Biochemist: The target is the AP-5 complex subunit sigma-1-like protein from Homosclerophorida.

Target sequence: MVYAFLVHTVNPGPCRILFAAFYGCEDSESEIPDEKLRARRKEQLNQIAEQVQSEFSFRSSTTGTKYSGEGISDELLAVKETGFFRLASGCPFKESKFVLWMTQARCGYTIVMEEDENRILAENVLNLMLRLIDVYVKKQDETTIQILLKADKMASVVHLFLPNGQLQFINHRVVEQYQKELELLLSGK

Starting minibinder: GKIPIIEKFKNLSKKDVKSLEKAVRVIEKILKKTKKPPEMYFYPPDNPEDFIKILKEIIKEYKKKN

Predicted complex (target, then binder):
């Protein structure tokens, strides 16, 4: 089961969450008022996104790529990276989780999943999501308005590939069906 | 209430507003299709119902001025 999915920046400096979806919850969360729950989840996502940004930066330093004093070079931004790590209990979730992350075009795309989930299936699903995001959503980090203008596309991709947080086996026939369903959703019909 | 981000949309084009209207329609359709929709957060991070309200307010403000 996917616990959460998030889109965030990976540039050096402050990390920003651009999109997130939570599919799981903790038992104690049923007693938390909505406003406090949103703040709690934002803090949890920030910790995860910052860890992904840190791991991305570490890989960039070990491959000989340099950061300028003002940010990531264009050469580094073209590099796609994939990583995987474990979140220990309490850091930030009550139970431990696995985190799968991929970078594309200055953004991190991160799946938080239960420990019993299939990593290879998650990698395949996330790769396919990134292909469609590249086609339909494209640039995601320019301004606040750019994120809002493309919200229909992001929501549609996430809805189709992560239905109720479930990872599905995907082959080329399923991809063709998903692209048809995506176009139908985006038509507003 | 109004959210500070709404003040940043003073210079929207007609094309931008059409894109926001489409986003409202598509996201509302997705929420209807899902018996248990996930807690979704868009930047600015709000759940989908509050996000839709924000978009509708932005569209409303544009139409008042134009």
């Amino acid at each position: 089961m996917v616990y959460a999915f998030l889109v965030h920046t990976v540039n050096p400096g402050p990390c920003r969450i651009l999109f997130a979806a939570f599919y799981g919850c903790e038992d104690s969360e049923s007693e938390i008022p909505d406003e406090k729950l949103r703040a709690r989840r934002k803090e949890q996502l920030n910790q995860i996104a910052e860890q992904v940004q840190s791991e991305f930066s570490f890989r960039s330093s070990t491959t000989g790529t340099k950061y300028s004093g003002e940010g990531i070079s264009d050469e580094l931004l073209a590099v796609k990276e994939t990583g995987f790590f474990r979140l220990a209990s309490g850091c930030p979730f009550k139970e431990s989780k696995f985190v799968l992350w991929m970078t594309q075009a200055r953004c991190g795309y991160t799946i938080v999943m239960e420990e019993d989930e299939n990593r290879i299936l998650a990698e395949n699903v996330l790769n396919l999501m990134l292909r469609l995001i590249d086609v339909y959503v494209k640039k995601q980090d320019e301004t606040t308005i750019q994120i809002l203008l493309k919200a229909d596309k992001m929501a549609s991709v996430v809805h189709l590939f992560l239905p109720n947080g479930q990872l599905q086996f995907i082959n080329h026939r399923v991809v063709e069906q998903y692209q048809k369903e995506l176009e139908l959703l985006l038509s507003g019909k | 209430g109004k959210i500070p981000i709404i003040e940043k949309f003073k210079n929207l084009s007609k094309k931008d507003v059409k894109s926001l209207e489409k986003a409202v329609r598509v996201i509302e359709k997705i929420l209807k299709k899902t018996k248990k929709p996930p807690e979704m957060y868009f930047y600015p991070p709000d759940n989908p119902e509050d996000f839709i309200k924000i978009l509708k307010e932005i569209i409303k403000e544009y139409k008042k001025k134009n």

Structural biologist: Every structure and outcome we discuss is computed, and none comes from a measurement.

Biochemist: The first candidate is p.Leu55Ile, in the binder's second helix, where leucine rests against the target's Leu148. What happens to binding?

Structural biologist: It likely goes up, making this the running best. Isoleucine keeps that contact. Elsewhere, binder Glu39 gains a salt bridge to target Arg41, and binder Met40 reaches target Ala155. The differently branched side chain may settle the binder better, though the local contacts don't explain the gain.

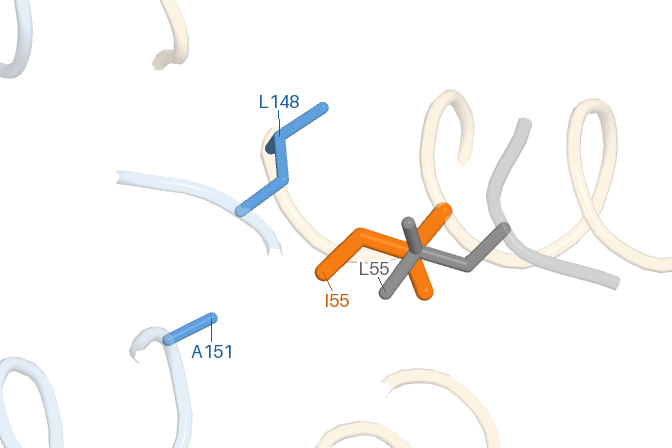
The p.Leu55Ile site with target Leu148 and Ala151, showing the old side chain in gray, the new in orange and target residues in blue. Here and below, any dashes link polar atoms that lie close in one sampled model; the discussion ignores those that don't recur across predictions.

Biochemist: Binder Val17, in the first helix, has no lasting hold on the target. Glu39, in the binder's strand, pairs backbones with target Phe22 and forms that salt bridge. Would p.Val17Ala/p.Glu39Asp make the binder better?

Structural biologist: Probably not; it looks worse, so both mutations are dropped. Ala17 stays off the target, while Asp39 keeps both interactions and adds a salt bridge to target Arg38. Binder Met40 loses target Ala155. The contacts give no clear cause, and neither mutation can be blamed alone.

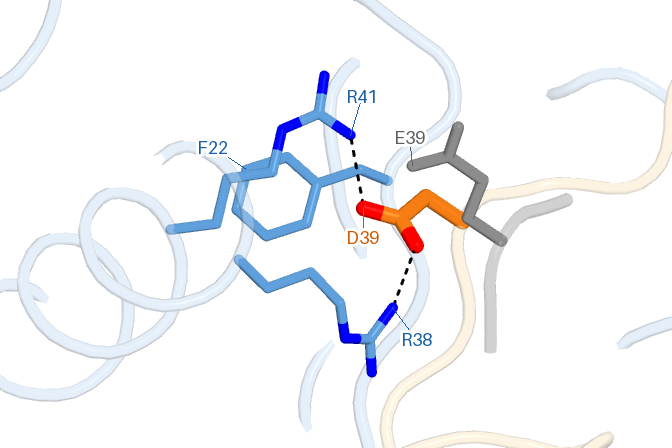
The p.Glu39Asp site with target Phe22, Arg38 and Arg41.

Biochemist: What consequence does p.Glu39Asp/p.Asp50Asn have? Glu39 has the same partners, and Asp50, in the second helix, makes no consistent target contact.

Structural biologist: Predicted binding becomes stronger, and both mutations join the running best. Asp39 retains the backbone pairing and the bridge to target Arg41, while Asn50 stays clear. Binder Lys29 and Ile30 gain target Leu185, though some other contacts go. Since Asp39 appears in both a worse and a better candidate, its companions may matter, but neither mutation here is isolated.

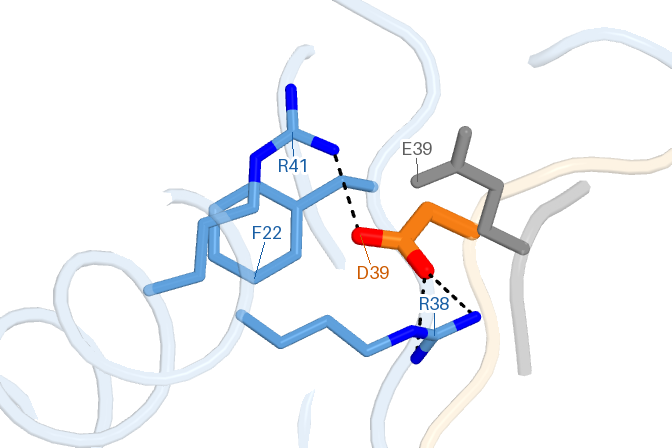
The p.Glu39Asp mutation beside target Phe22, Arg38 and Arg41.

Biochemist: Pro45, in the loop after the binder's strand, lies against target Ile17 and Lys42. What happens with p.Pro45Ser?

Structural biologist: Binding likely goes down, so proline stays. Serine holds neither partner. Proline's ring presumably supplies both a nonpolar surface and a restrained backbone, which a small polar residue lacks.

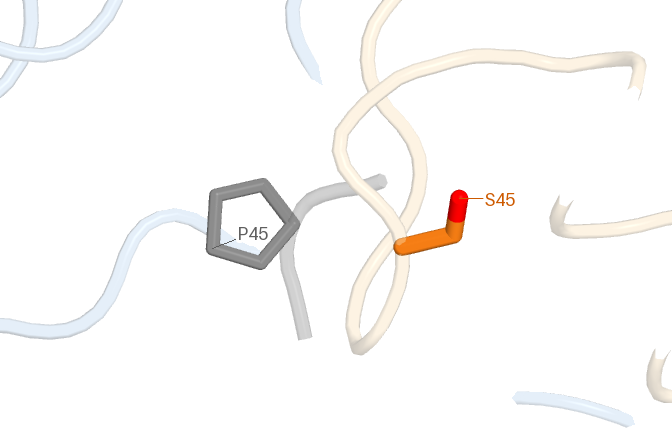
The p.Pro45Ser site, with the old binder overlaid on the new pose and no target residue near enough to draw.

Biochemist: Asp39 bonds to the backbone of target Phe22 and pairs its charge with target Arg41. Would p.Asp39Thr be an improvement?

Structural biologist: Probably not; it looks far worse, and we keep aspartate. Threonine preserves the backbone bond but cannot form the salt bridge, and binder Tyr41 loses target Lys42 and Leu45. Glutamate and aspartate both make the bridge, so negative charge seems important here.

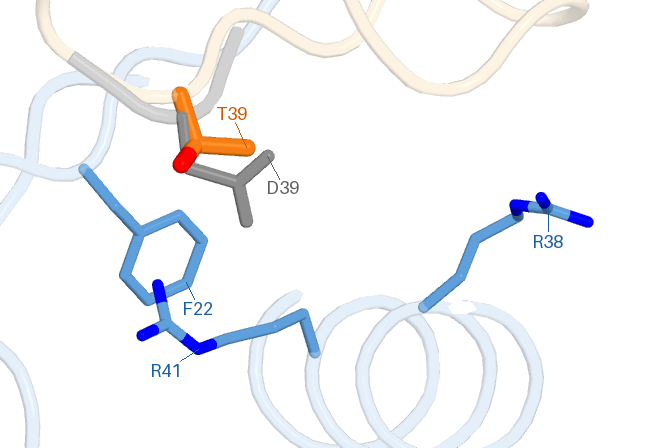
The p.Asp39Thr site with target Phe22, Arg38 and Arg41.

Biochemist: Ser19, in the first helix, only grazes target Leu149. Tyr43, just past the binder's strand, touches target Arg16, Leu18, Thr144 and Ile147, hydrogen-bonding to Arg16 and the Leu18 backbone. What does p.Ser19Ala/p.Tyr43Trp do?

Structural biologist: Binding is predicted to weaken, so neither is kept. Ala19 still just grazes its neighbor. Trp43 retains target Leu18 and Thr144 but loses Arg16 and Ile147. The larger ring, without tyrosine's hydroxyl, may fit poorly, although the pair of mutations leaves the cause uncertain.

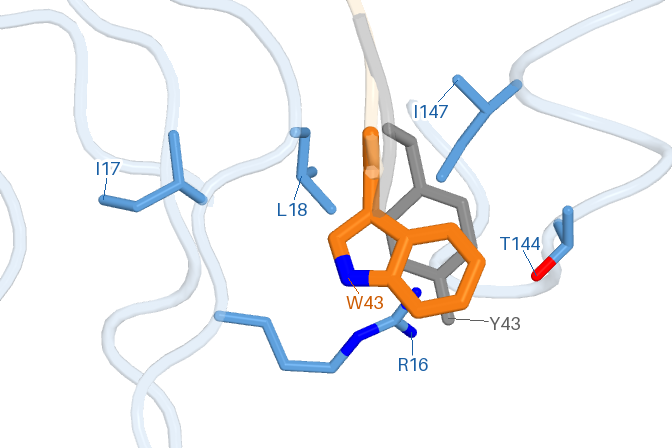
The p.Tyr43Trp site with target Arg16, Leu18, Thr144 and Ile147.

Biochemist: Ile30, in the first helix, contacts target Ala155, Ser156, His159 and Leu185. Asn47, in a binder loop, touches target Arg38. What happens with p.Ile30His/p.Asn47Glu?

Structural biologist: Binding likely falls sharply, and the running best stands. His30 hydrogen-bonds to target Ser156 and keeps His159 and Leu185, but loses Ala155. Glu47 leaves target Arg38 and sits near target Glu35. Poorer nonpolar packing, repulsion between the glutamates, or both could be responsible.

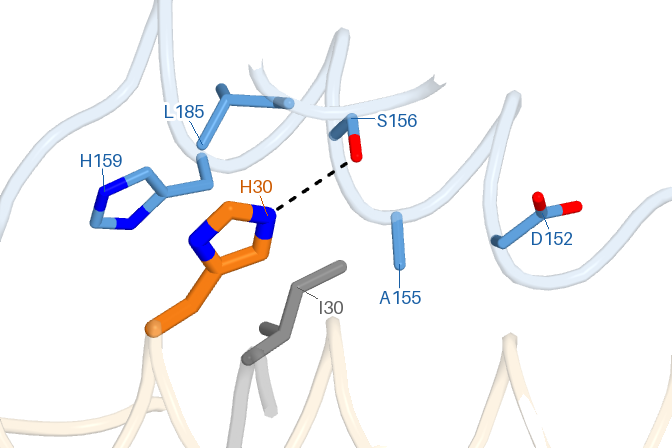
The p.Ile30His site with target Ala155, Ser156, His159 and Leu185.

Biochemist: Arg25, in the same helix, brushes target Gly188. Would p.Arg25Lys help?

Structural biologist: Probably not; it looks unchanged, and arginine remains. Lysine keeps the positive charge but makes no persistent target contact, suggesting that the faint touch contributes little.

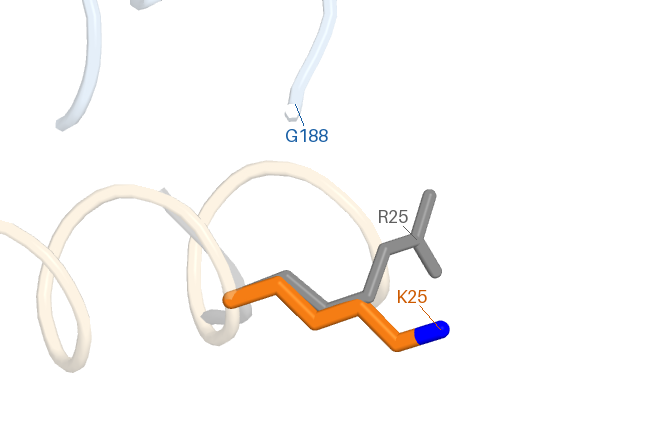
The p.Arg25Lys site with target Gly188.

Biochemist: Tyr41, in the binder's strand, pairs backbones with target Ala20 and nestles among Ala20, Phe22, Arg38, Arg41, Lys42 and Leu45. What consequence does p.Tyr41Gln have?

Structural biologist: Predicted binding becomes much weaker, so tyrosine stays. Glutamine keeps only the backbone bond. The broad aromatic ring probably covers both hydrophobic residues and the aliphatic stems of charged ones, which a slim polar chain cannot do.

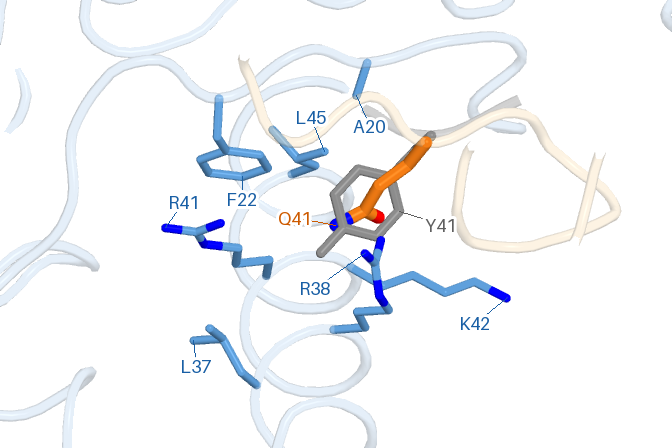
The p.Tyr41Gln site with target Ala20, Phe22, Arg38, Arg41, Lys42 and Leu45.

Biochemist: Back to Pro45, against target Ile17 and Lys42. What happens with p.Pro45Tyr?

Structural biologist: Binding likely drops a long way, and the mutation is discarded. Tyrosine loses both partners and merely skims target Leu148, while binder Tyr41 loses target Lys42. Added bulk apparently cannot replace proline's compact shape.

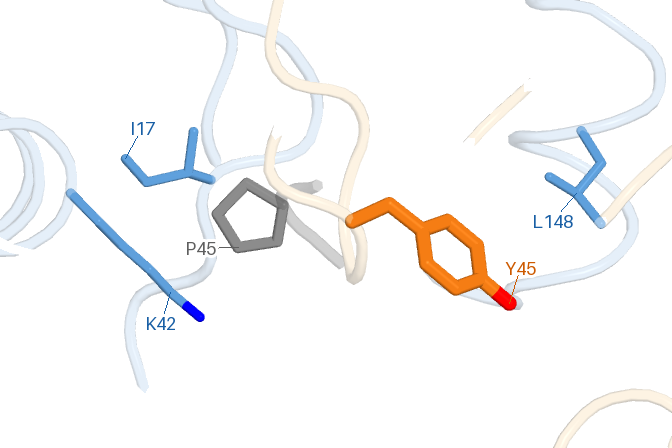
The p.Pro45Tyr site with target Ile17, Lys42 and Leu148.

Biochemist: Phe51, in the second helix, presses against target Leu148 and Ala151. Would p.Phe51Val improve things?

Structural biologist: Probably not; it looks worse, so phenylalanine remains. Valine loses target Ala151 and scarcely reaches Leu148. It is hydrophobic, but seems too short to fill the space.

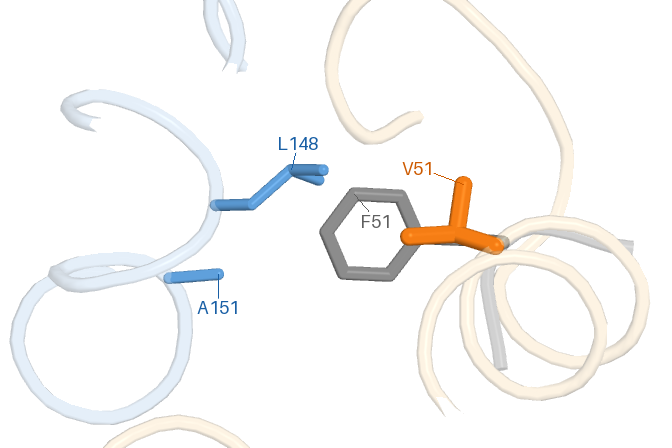
The p.Phe51Val site with target Leu148 and Ala151.

Biochemist: And what does p.Pro45Gln do, replacing the ring that meets target Ile17 and Lys42?

Structural biologist: Binding is expected to weaken, and we keep proline. Glutamine finds no stable partner. Small, aromatic and longer polar replacements all lose the same contacts, which points to proline's particular geometry.

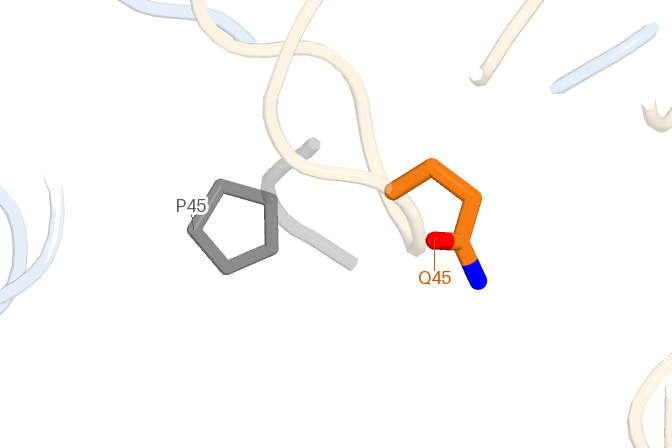
The p.Pro45Gln site, with the old binder superimposed on the new pose and no target residue within drawing range.

Biochemist: Ala23, in the first helix, touches target Asp152. What happens with p.Ala23Val?

Structural biologist: Binding likely goes up, and this becomes the running best. Valine keeps target Asp152 and adds Leu149. Binder Leu20 gains target Ile145, and binder Lys22 forms a salt bridge with target Asp152, though a few other contacts slip. The two extra methyl groups plausibly fill spare room against the target's helix.

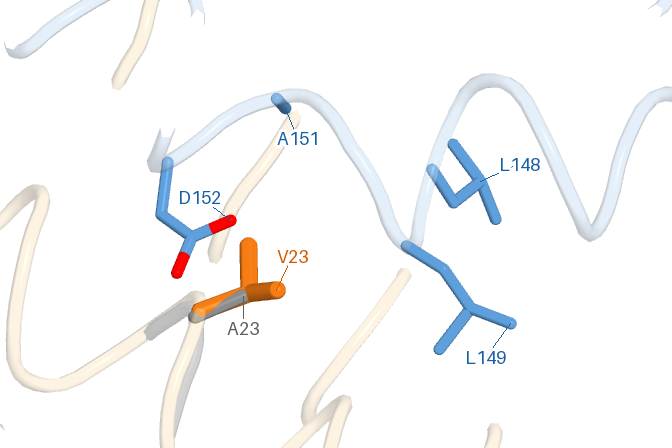
The p.Ala23Val site with target Leu148, Leu149, Ala151 and Asp152.

Biochemist: Lys29, farther along that binder helix, leans on target Leu185. Would p.Lys29Gln make it better?

Structural biologist: Probably not; it looks about the same, so lysine stays. Glutamine instead contacts target Gly188 and hydrogen-bonds to the backbones of Gly188 and Lys189, while binder Lys22 loses its salt bridge. The gains and losses may cancel.

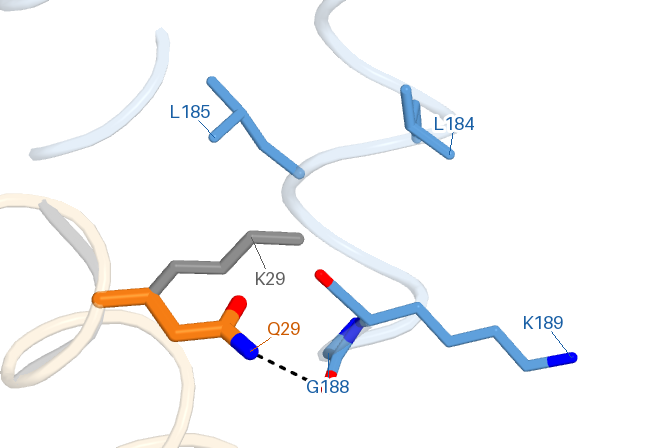
The p.Lys29Gln site with target Leu185, Gly188 and Lys189.

Biochemist: Ile5, in the binder's opening loop, touches target Thr144. What consequence does p.Ile5Met have?

Structural biologist: Essentially none is predicted, and isoleucine is retained. Methionine doesn't sustain the contact, so that interaction appears dispensable.

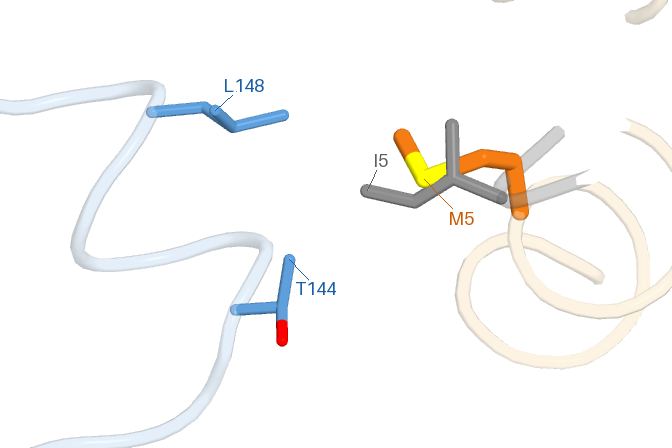
The p.Ile5Met site with target Thr144 and Leu148.

Biochemist: Asp16, in the first helix, makes only glancing contact with target Leu149. What happens with p.Asp16Tyr?

Structural biologist: Binding likely stays put, and the mutation isn't carried forward. Tyrosine lies against target Ile145 and Leu149 and hydrogen-bonds to Gln146. Why those additions bring no benefit isn't evident from the contacts.

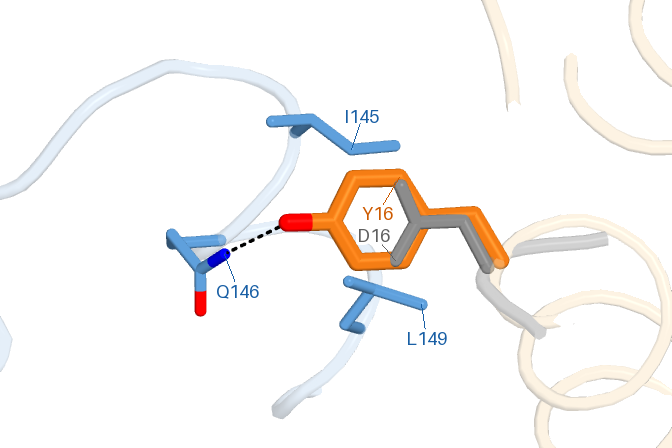
The p.Asp16Tyr site with target Ile145, Gln146 and Leu149.

Biochemist: Tyr43 contacts target Arg16, Leu18, Thr144 and Ile147, with a backbone bond to Leu18. Would p.Tyr43Met be better?

Structural biologist: Probably not; it looks worse, and tyrosine stays. Methionine keeps target Leu18, including the backbone bond, and Ile147, but loses Arg16 and Thr144. Binder Pro45 also loses target Ile17. Neither methionine nor tryptophan spans all four partners, so tyrosine's shape and hydroxyl seem well matched here.

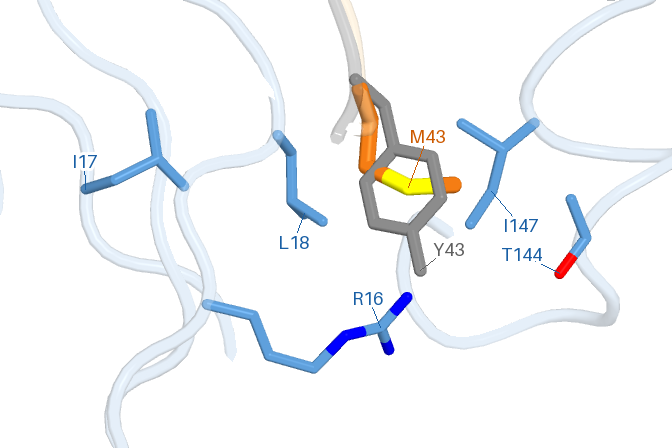
The p.Tyr43Met site with target Arg16, Leu18, Thr144 and Ile147.

Biochemist: Which design comes out best overall?

Structural biologist: The one carrying p.Ala23Val/p.Glu39Asp/p.Asp50Asn/p.Leu55Ile. It is predicted to bind far better than the start, with a confidently modelled interface.

Its sequence is: GKIPIIEKFKNLSKKDVKSLEKVVRVIEKILKKTKKPPDMYFYPPDNPENFIKIIKEIIKEYKKKN

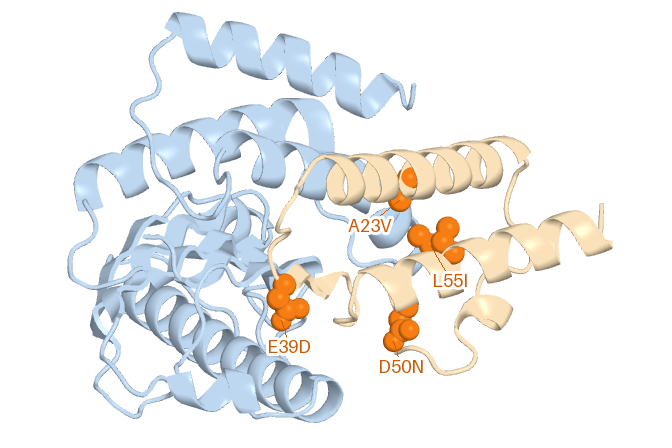
The final complex, with the target in pale blue, the binder in pale orange and side chains differing from the start as orange spheres.

Biochemist: So what does this target want from a binder?

Structural biologist: The predictions favor a binder strand that pairs with the backbone of target Leu18, Ala20 and Phe22, and side chains suited to the surrounding surface. On the binder, that means an acidic residue at 39 for target Arg41, tyrosines at 41 and 43, and proline at 45.

They also favor nonpolar coverage of the target helix from Thr144 to His159. Binder Val23, Phe51 and Ile55 suit the stretch around target Leu148 and Leu149, while Phe9, Leu20, Val26, Ile30 and Phe42 add contacts whose individual worth isn't established. Binder positions 5, 16, 25 and 29 appear to tolerate the replacements tried.

What the predictions discourage is removing the charge at 39, giving up the aromatic rings at 41, 43 or 51, or replacing Pro45. More tentatively, since they come in paired mutations, they argue against tryptophan at 43, histidine at 30 and an acid at 47 near target Glu35.